User: My target is a barstar family protein from Burkholderia: MTKVFVDTTKIADWPSFHRVFSQIFGFPAFYGNNMAALVDCLSYLDEPEAAMTSLHVKPGETLAIQLGAVVSFRRRCPELFVTCPQQTGPVRT

The starting design is an antibody Fv: VH: QVQLVQSGAEVKKPGSSVKVSCKASGGTISRSTIIWVRQAPGQGLEWMGRIHPIFDFANYAQKFQGRVTITADKSTTTAYMELSSLRSEDTAVYYCARSRRGLNPRIPGDWGQGTLVTVSS VL: DIQMTQSPSTLSASVGDRVTITCRASQSIDDILAWYQQKPGKAPKLLIYKASTLQSGVPSRFSGSGSGTEFTLTISSLQPDDFATYYCQQYYSTSITFGQGTKLEIK

Computed backbone of the complex, before any changes:
């Protein structure tokens, strides 16, 4: 199982949210800094030929996104926390 | 080979709603972006919106914001587009499409057969 | 939204001709542009993406070029199967848009 750590102490608003995710996953220069763009990129982690990210996973693999300092992040930035993805790939129930 | 099969043609009255289905018959939609595009008779292609089923996330063209709802049911491999408050100018063929492996998720690669929706009094 | 404007709106040509269709974007979209072919009563078919990359199975007589705001689709030697309407599409923005289309007719 592949995991990625997000240092949420560097996130305070939407611009910093998108900057942190763009840096961790290596989004392209044309990345639009919005949720639709984020979801587009994260759905392509298993498609290195599409060049949507520099971080990749195996075909069909789910990536876990672990949020550091999550209690503080949730308190400081509740809207960002609710929106923040915590995995990529099929949701397991 | 994945095919997208859409629901049949519909005739609607102004002010009503229509819900078009789009079923993937040879695979899953869970890792695909499902894109909805319409085309009025004799007119060009018009993007309506799209959905990422894994993230349950949809985004819509500004023109349709507030009137369109796009959903997906991963268990039945079916996406839906619902357009409300229909007007005569909404008469069009409605297409669903998905991105192909290796292509950008904003590119409609595989298309359904289209669904004619006619809005008349 | 990024507006895409095609020219010409209608083009008449003969089998064997070289034809060029132009697409202009209201702002730079780098090379993040696709071309589609649509025949009457059918769904569009992807021809080209990333301005110049041919989709698998598309004949080599089709080519694309351009970056920034100006793009062209070229058919080097027109065949009977090529009479159709052609659309460009930007996917630079998450709010994707199509050109209004260019109808290629038999002269």
């Amino acid at each position: 199982m592949t995991k990625v750590f997000v240092d949420t102490t560097k996130i305070a608003d939407w611009p910093s949210f998108h900057r942190v995710f763009s840096q961790i996953f290596g989004f392209p220069a044309f990345y639009g800094n919005n949720m639709a763009a984020l979801v587009d990129c994260l759905s392509y982690l298993d498609e290195p030929e599409a060049a949507m990210t520099s971080l990749h996973v195996k075909p069909g693999e789910t990536l876990a996104i672990q949020l550091g300092a999550v209690v503080s992040f949730r308190r400081r930035c509740p809207e960002l926390f609710v929106t923040c993805p915590q995995q990529t790939g099929p949701v397991r129930t | 080979q994945v095919q997208l099969v859409q629901s049949g043609a519909e005739v609607k009255k102004p002010g009503s709603s229509v819900k078009v289905s789009c079923k993937a018959s040879g695979g899953t939609i869970s890792r695909s972006t499902i894109i909805w595009v319409r085309q009025a008779p004799g007119q060009g292609l018009e993007w309506m919106g799209r959905i990422h089923p894994i993230f349950d996330f949809a985004n819509y063209a500004q023109k349709f914001q507030g009137r369109v709802t796009i959903t997906a049911d991963k268990s039945t491999t079916t996406a839906y587009m619902e357009l409300s408050s229909l007007r005569s100018e909404d008469t069009a063929v409605y297409y669903c499409a998905r991105s192909r492996r290796g292509l950008n998720p904003r590119i409609p690669g595989d298309w359904g057969q289209g669904t004619l929706v006619t809005v008349s009094s | 939204d990024i507006q895409m404007t095609q020219s010409p709106s209608t083009l008449s040509a003969s089998v064997g001709d070289r034809v060029t269709i132009t697409c202009r974007a209201s702002q730079s979209i780098d090379d993040i542009l696709a071309w589609y072919q649509q025949k009457p009563g059918k769904a569009p078919k992807l021809l080209i993406y990333k301005a110049s990359t041919l989709q698998s199975g598309v004949p080599s007589r089709f080519s694309g070029s351009g970056s920034g705001t100006e793009f062209t689709l070229t058919i080097s030697s027109l065949q009977p199967d090529d009479f159709a309407t052609y659309y460009c599409q930007q996917y630079y923005s998450t709010s994707i848009t199509f050109g209004q289309g260019t109808k290629l007719e038999i002269k």

How does it sit on the target?

Reply: All structures and effects on binding here are computed, not measured. Numbering runs sequentially along each chain.

In CDR-H2, VH His52, Phe55 and Phe57 cover a helical stretch around target Val39. VH Arg50 and Arg106 form salt bridges with target Asp40, VH Arg31 with target Asp46, and VH Arg101 with target Glu47. CDR-H3 also surrounds target Tyr44, while VL Ile32 and Tyr92 rest against target Phe30.

User: Should I expect VH I29L, S30R and F57Y together to boost binding?

Reply: No, expect about the same binding. In CDR-H1, position 29 makes no lasting contact as Ile or Leu, and the new Arg30 only grazes target Val91. VH Tyr57 covers target Met35, Ala36 and Val39 just as Phe did. The starting design remains the incumbent, the best so far.

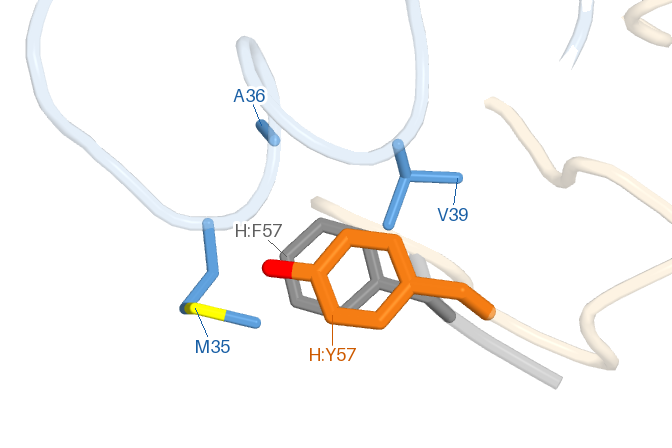
VH F57Y beside target Met35, Ala36 and Val39, with the old side chain gray, the new one orange and target residues blue. Here and below, any dashes link polar atoms that lie close in one sampled model; the description keeps to bonds found in a majority of the models.

User: Determine whether predicted binding rises after VH G102T.

Reply: Yes, it rises. VH Gly102, in CDR-H3, hydrogen-bonds through its backbone to target Glu47, whereas Thr has no persistent contact. Next door, however, VH Arg101 gains a hydrogen bond to the backbone of target Ser43 and packs against target Tyr44. Replacing flexible glycine may settle the loop in a shape that suits this arginine. This mutant becomes the incumbent.

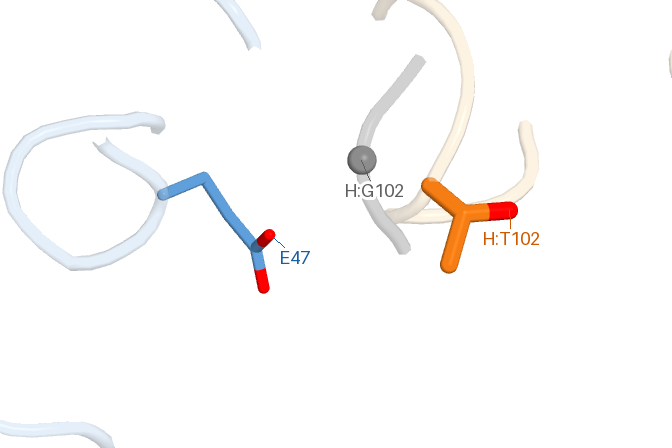
VH G102T with target Glu47.

User: Pick the right word for the VH F55Y mutant's predicted binding: stronger or weaker?

Reply: Neither; about equal. VH Phe55 lies against target Val39, Leu42, Ser43, Thr88 and Gly89. Tyr keeps the packing on Val39 and Ser43 but exchanges the rest for a hydrogen bond to the Gly89 backbone. Gain and loss seem to cancel, and Phe stays.

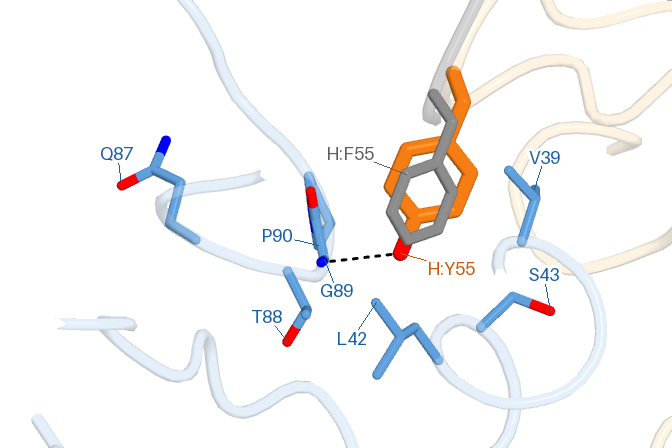
VH F55Y among target Val39, Leu42, Ser43 and Gln87 through Pro90.

User: Should I expect VH S99N to boost binding?

Reply: Yes, a boost is likely. In the incumbent, VH Ser99 only brushes target Tyr44, while the longer Asn hydrogen-bonds to it. A backbone hydrogen bond to that tyrosine also passes from VH Arg100 to Arg101. The amide's extra reach probably helps CDR-H3 fit around the ring. Asn99 joins Thr102 in the incumbent.

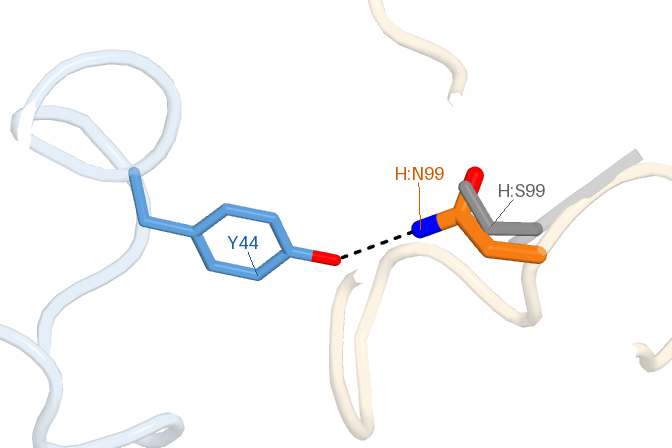
VH S99N with target Tyr44.

User: Determine whether predicted binding rises after VH I54R, N99P and P105G.

Reply: No, it falls steeply, and no reliable complex is predicted. In the incumbent, VH Ile54 lies on the target's Gly89 to Val91 loop, Asn99 bonds to target Tyr44, and Pro105 nestles against target Asp40, Tyr44 and Met52. Moving a proline within CDR-H3 could distort it, and Arg may suit a nonpolar patch poorly, but the effects cannot be separated. The incumbent stands.

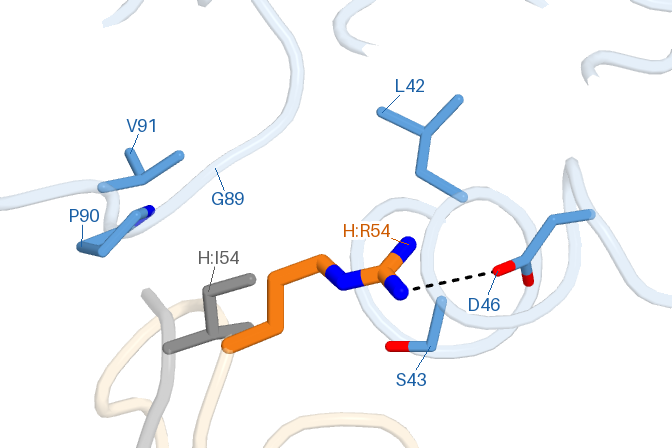
VH I54R near target Leu42, Ser43, Asp46, Gly89, Pro90 and Val91.

User: With VH T33V, VH T102G and VL I32A, is predicted binding stronger or weaker?

Reply: Much weaker. VH position 33 has no stable contact either way, while VL Ala32 loses the packing of Ile against target Phe30. With Gly back at VH 102, Arg101 loses its hydrogen bonds to target Ser43 and Tyr44. That fits the idea of a loop loosened by glycine, though the lost packing may contribute too. None of these is kept.

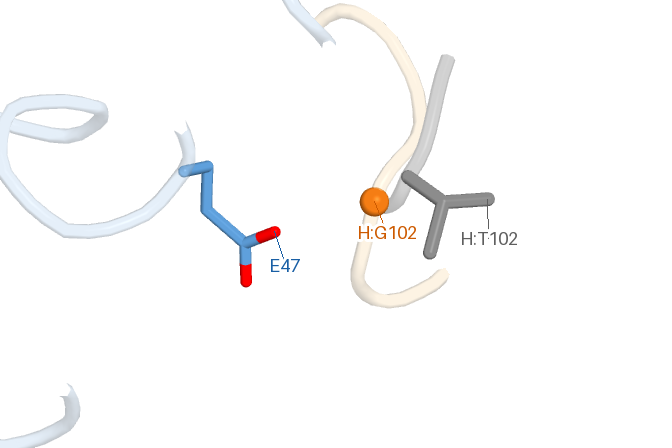
VH T102G with target Glu47.

User: Should I expect VL D30Y to boost binding?

Reply: No, expect little change. This CDR-L1 position only skims target Phe30, whether it holds Asp or Tyr. It appears too peripheral for an aromatic ring to add useful packing, so Asp remains.

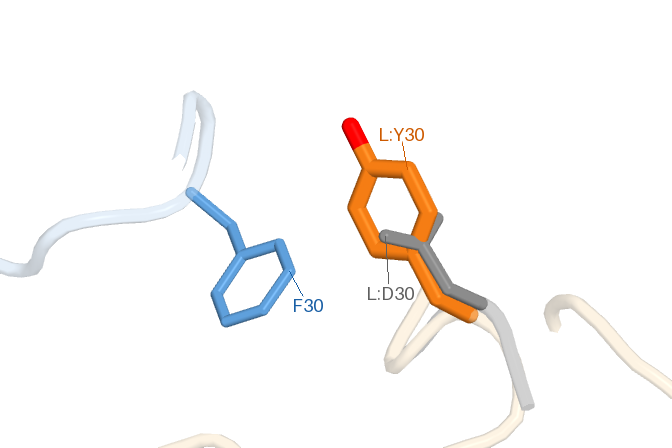
VL D30Y with target Phe30.

User: Determine whether predicted binding rises after VL I32W.

Reply: No, it falls. Trp keeps the contact that VL Ile32 makes with target Phe30 and also reaches target Met52, so the contacts alone do not explain the decline. The bulky indole may fit awkwardly here. The incumbent keeps Ile.

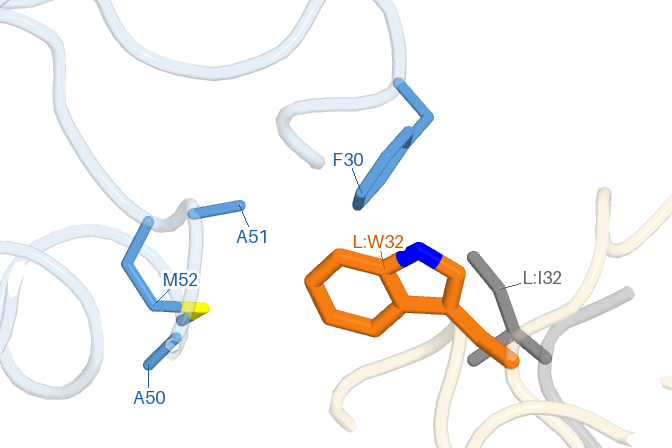
VL I32W near target Phe30, Ala50, Ala51 and Met52.

User: Stronger or weaker in the predictions: VH T102G with VL I32L and S95T?

Reply: Far weaker. VL Leu32 still meets target Phe30, and VL position 95 stays out of regular contact. VH Gly102 recovers its backbone bond to target Glu47, and VH Thr33 and His52 gain hydrogen bonds to target Tyr44 and Ser43, respectively. Yet VH Arg101 loses its hold on those same target residues. Both mutants restoring glycine share that loss, which makes Gly102 a suspect, although neither isolates it. The incumbent is unchanged.

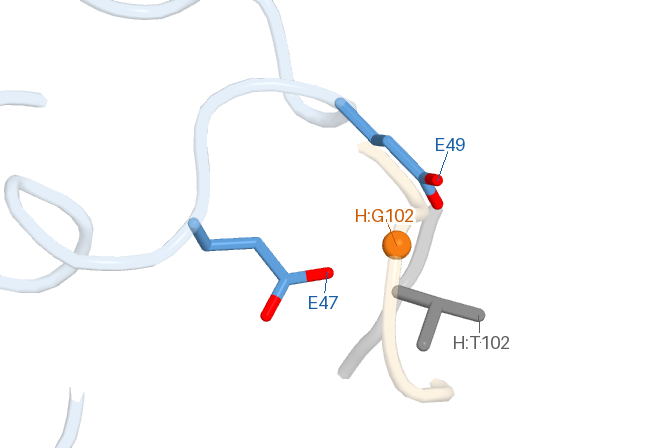
VH T102G with target Glu47 and Glu49.

User: Should I expect VH R101L to boost binding?

Reply: No, expect a large decline, with no trustworthy placement on the target. In the incumbent, VH Arg101 forms salt bridges with target Asp46 and Glu47, bonds to the backbone of target Ser43, and both packs against and hydrogen-bonds to target Tyr44. Leu offers a nonpolar surface but neither charge nor side-chain hydrogen bonds, probably a poor match for this acidic patch. Arg stays.

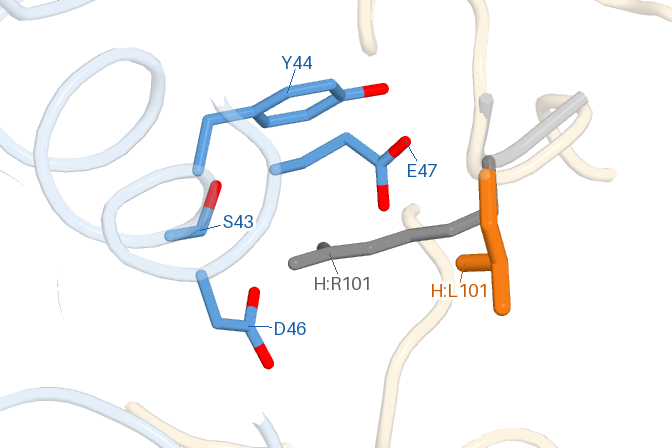
VH R101L near target Ser43, Tyr44, Asp46 and Glu47.

User: Determine whether predicted binding rises after VH T28I, I54V and R106L.

Reply: No, it drops sharply, and the model finds no dependable binding arrangement. VH Thr28 has only a glancing contact with target Arg92, and Val54 shortens the side chain lying on target Gly89, Pro90 and Val91. VH Leu106 cannot supply the salt bridge to target Asp40. That missing charge is a plausible cause, but no mutant tests it alone. All are discarded.

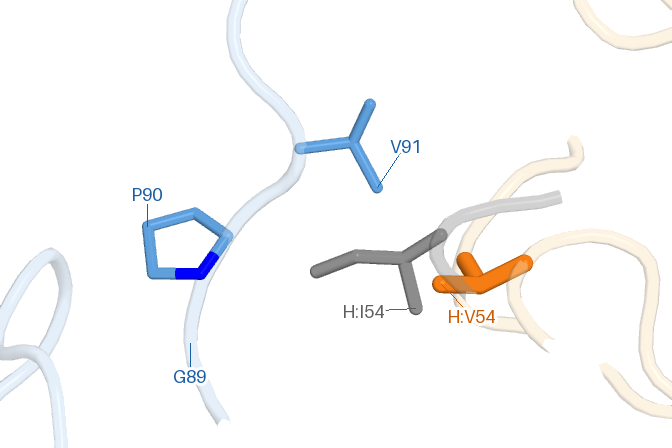
VH I54V with target Gly89, Pro90 and Val91.

User: Pick the word for the VH R101Q mutant's predicted binding: stronger or weaker?

Reply: Much weaker, again without a credible complex. Gln can hydrogen-bond, but it is shorter than Arg and neutral, so it cannot form the salt bridges to target Asp46 and Glu47. Together with the Leu result, this suggests the position needs arginine's charge and reach, not just polarity. The incumbent holds.

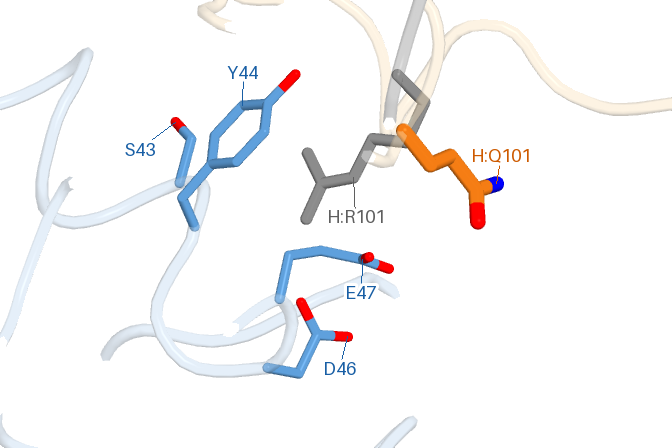
VH R101Q near target Ser43, Tyr44, Asp46 and Glu47.

User: Should I expect VH R31Y to boost binding?

Reply: No, expect a steep decline. In the incumbent, this CDR-H1 arginine pairs with target Asp46 and Glu47. Tyr instead leans on target Pro90, and VH Arg106 adds packing against target Asp40. Those gains apparently cannot replace the charge pairing, so Arg31 is retained.

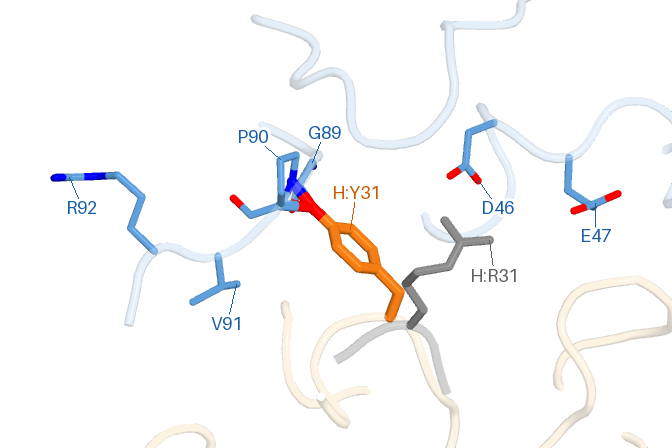
VH R31Y near target Asp46, Glu47 and Gly89 through Arg92.

User: Determine whether predicted binding rises after VH F57Y, R100V and T102R.

Reply: Yes, it rises. VH Tyr57 preserves the packing on target Met35, Ala36 and Val39 and adds a hydrogen bond to the Ala36 backbone. VH Val100 only grazes target Tyr44, and Arg102 only grazes target Glu47 and Ala50, like the residues they replace. VH Arg101 gains packing against target Glu47.

The new bond or a better-seated CDR-H3 may explain the gain. F57Y also appears in an earlier mutant with no such bond and no predicted benefit, so it cannot take the credit alone. All three mutations enter the incumbent.

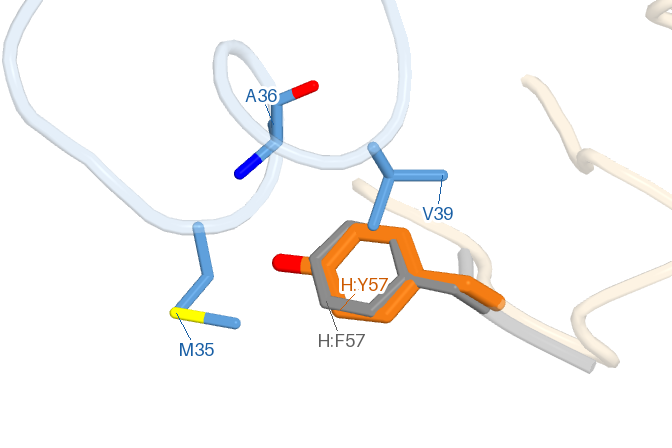
VH F57Y with target Met35, Ala36 and Val39.

User: With VH Y57Q, VH N99W and VL Y92V, is predicted binding stronger or weaker?

Reply: Far weaker, and no convincing pose emerges. The mutations remove the VH ring covering target Met35, Ala36 and Val39, the VH amide bonded to target Tyr44, and the VL ring against target Phe30. Lost packing or crowding by Trp could each matter. The incumbent stays.

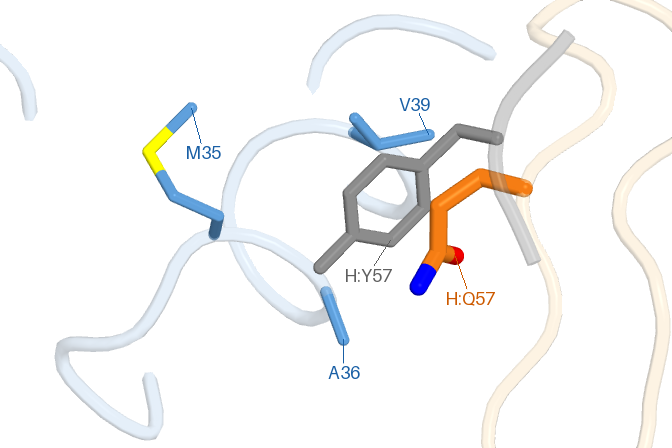
VH Y57Q with target Met35, Ala36 and Val39.

User: Which design is best overall?

Reply: The incumbent, carrying VH F57Y, S99N, R100V and G102R with VL unchanged. It is predicted to bind far better than the start, with a confidently modelled interface.

Its sequence is: VH: QVQLVQSGAEVKKPGSSVKVSCKASGGTISRSTIIWVRQAPGQGLEWMGRIHPIFDYANYAQKFQGRVTITADKSTTTAYMELSSLRSEDTAVYYCARNVRRLNPRIPGDWGQGTLVTVSS VL: DIQMTQSPSTLSASVGDRVTITCRASQSIDDILAWYQQKPGKAPKLLIYKASTLQSGVPSRFSGSGSGTEFTLTISSLQPDDFATYYCQQYYSTSITFGQGTKLEIK

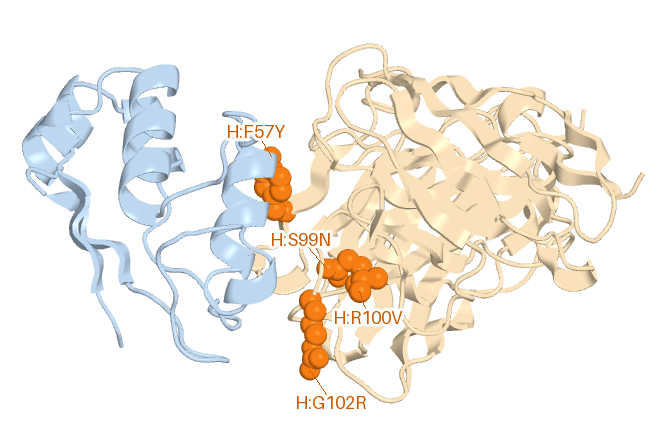
The whole final complex, with the target pale blue, the binder pale orange and side chains that differ from the start as orange spheres.

User: What does this target want from a binder?

Reply: The predictions favor positive charge facing target Asp46 and Glu47, supplied by VH Arg31 and Arg101; every neutral replacement tried fares far worse. VH Arg50 and Arg106 pair with target Asp40, though their individual importance is untested.

Around target Tyr44, they favor Asn at VH 99 as a hydrogen-bond partner, with VH Pro105 packed alongside. At VH 102, Thr or Arg features in the better designs, perhaps by helping to position Arg101.

Aromatic rings at VH 55 and 57 cover the helical surface around target Val39, while VL Ile32 and Tyr92 meet target Phe30. The predictions argue against glycine at VH 102, tryptophan at VL 32, and giving up salt bridges for extra packing.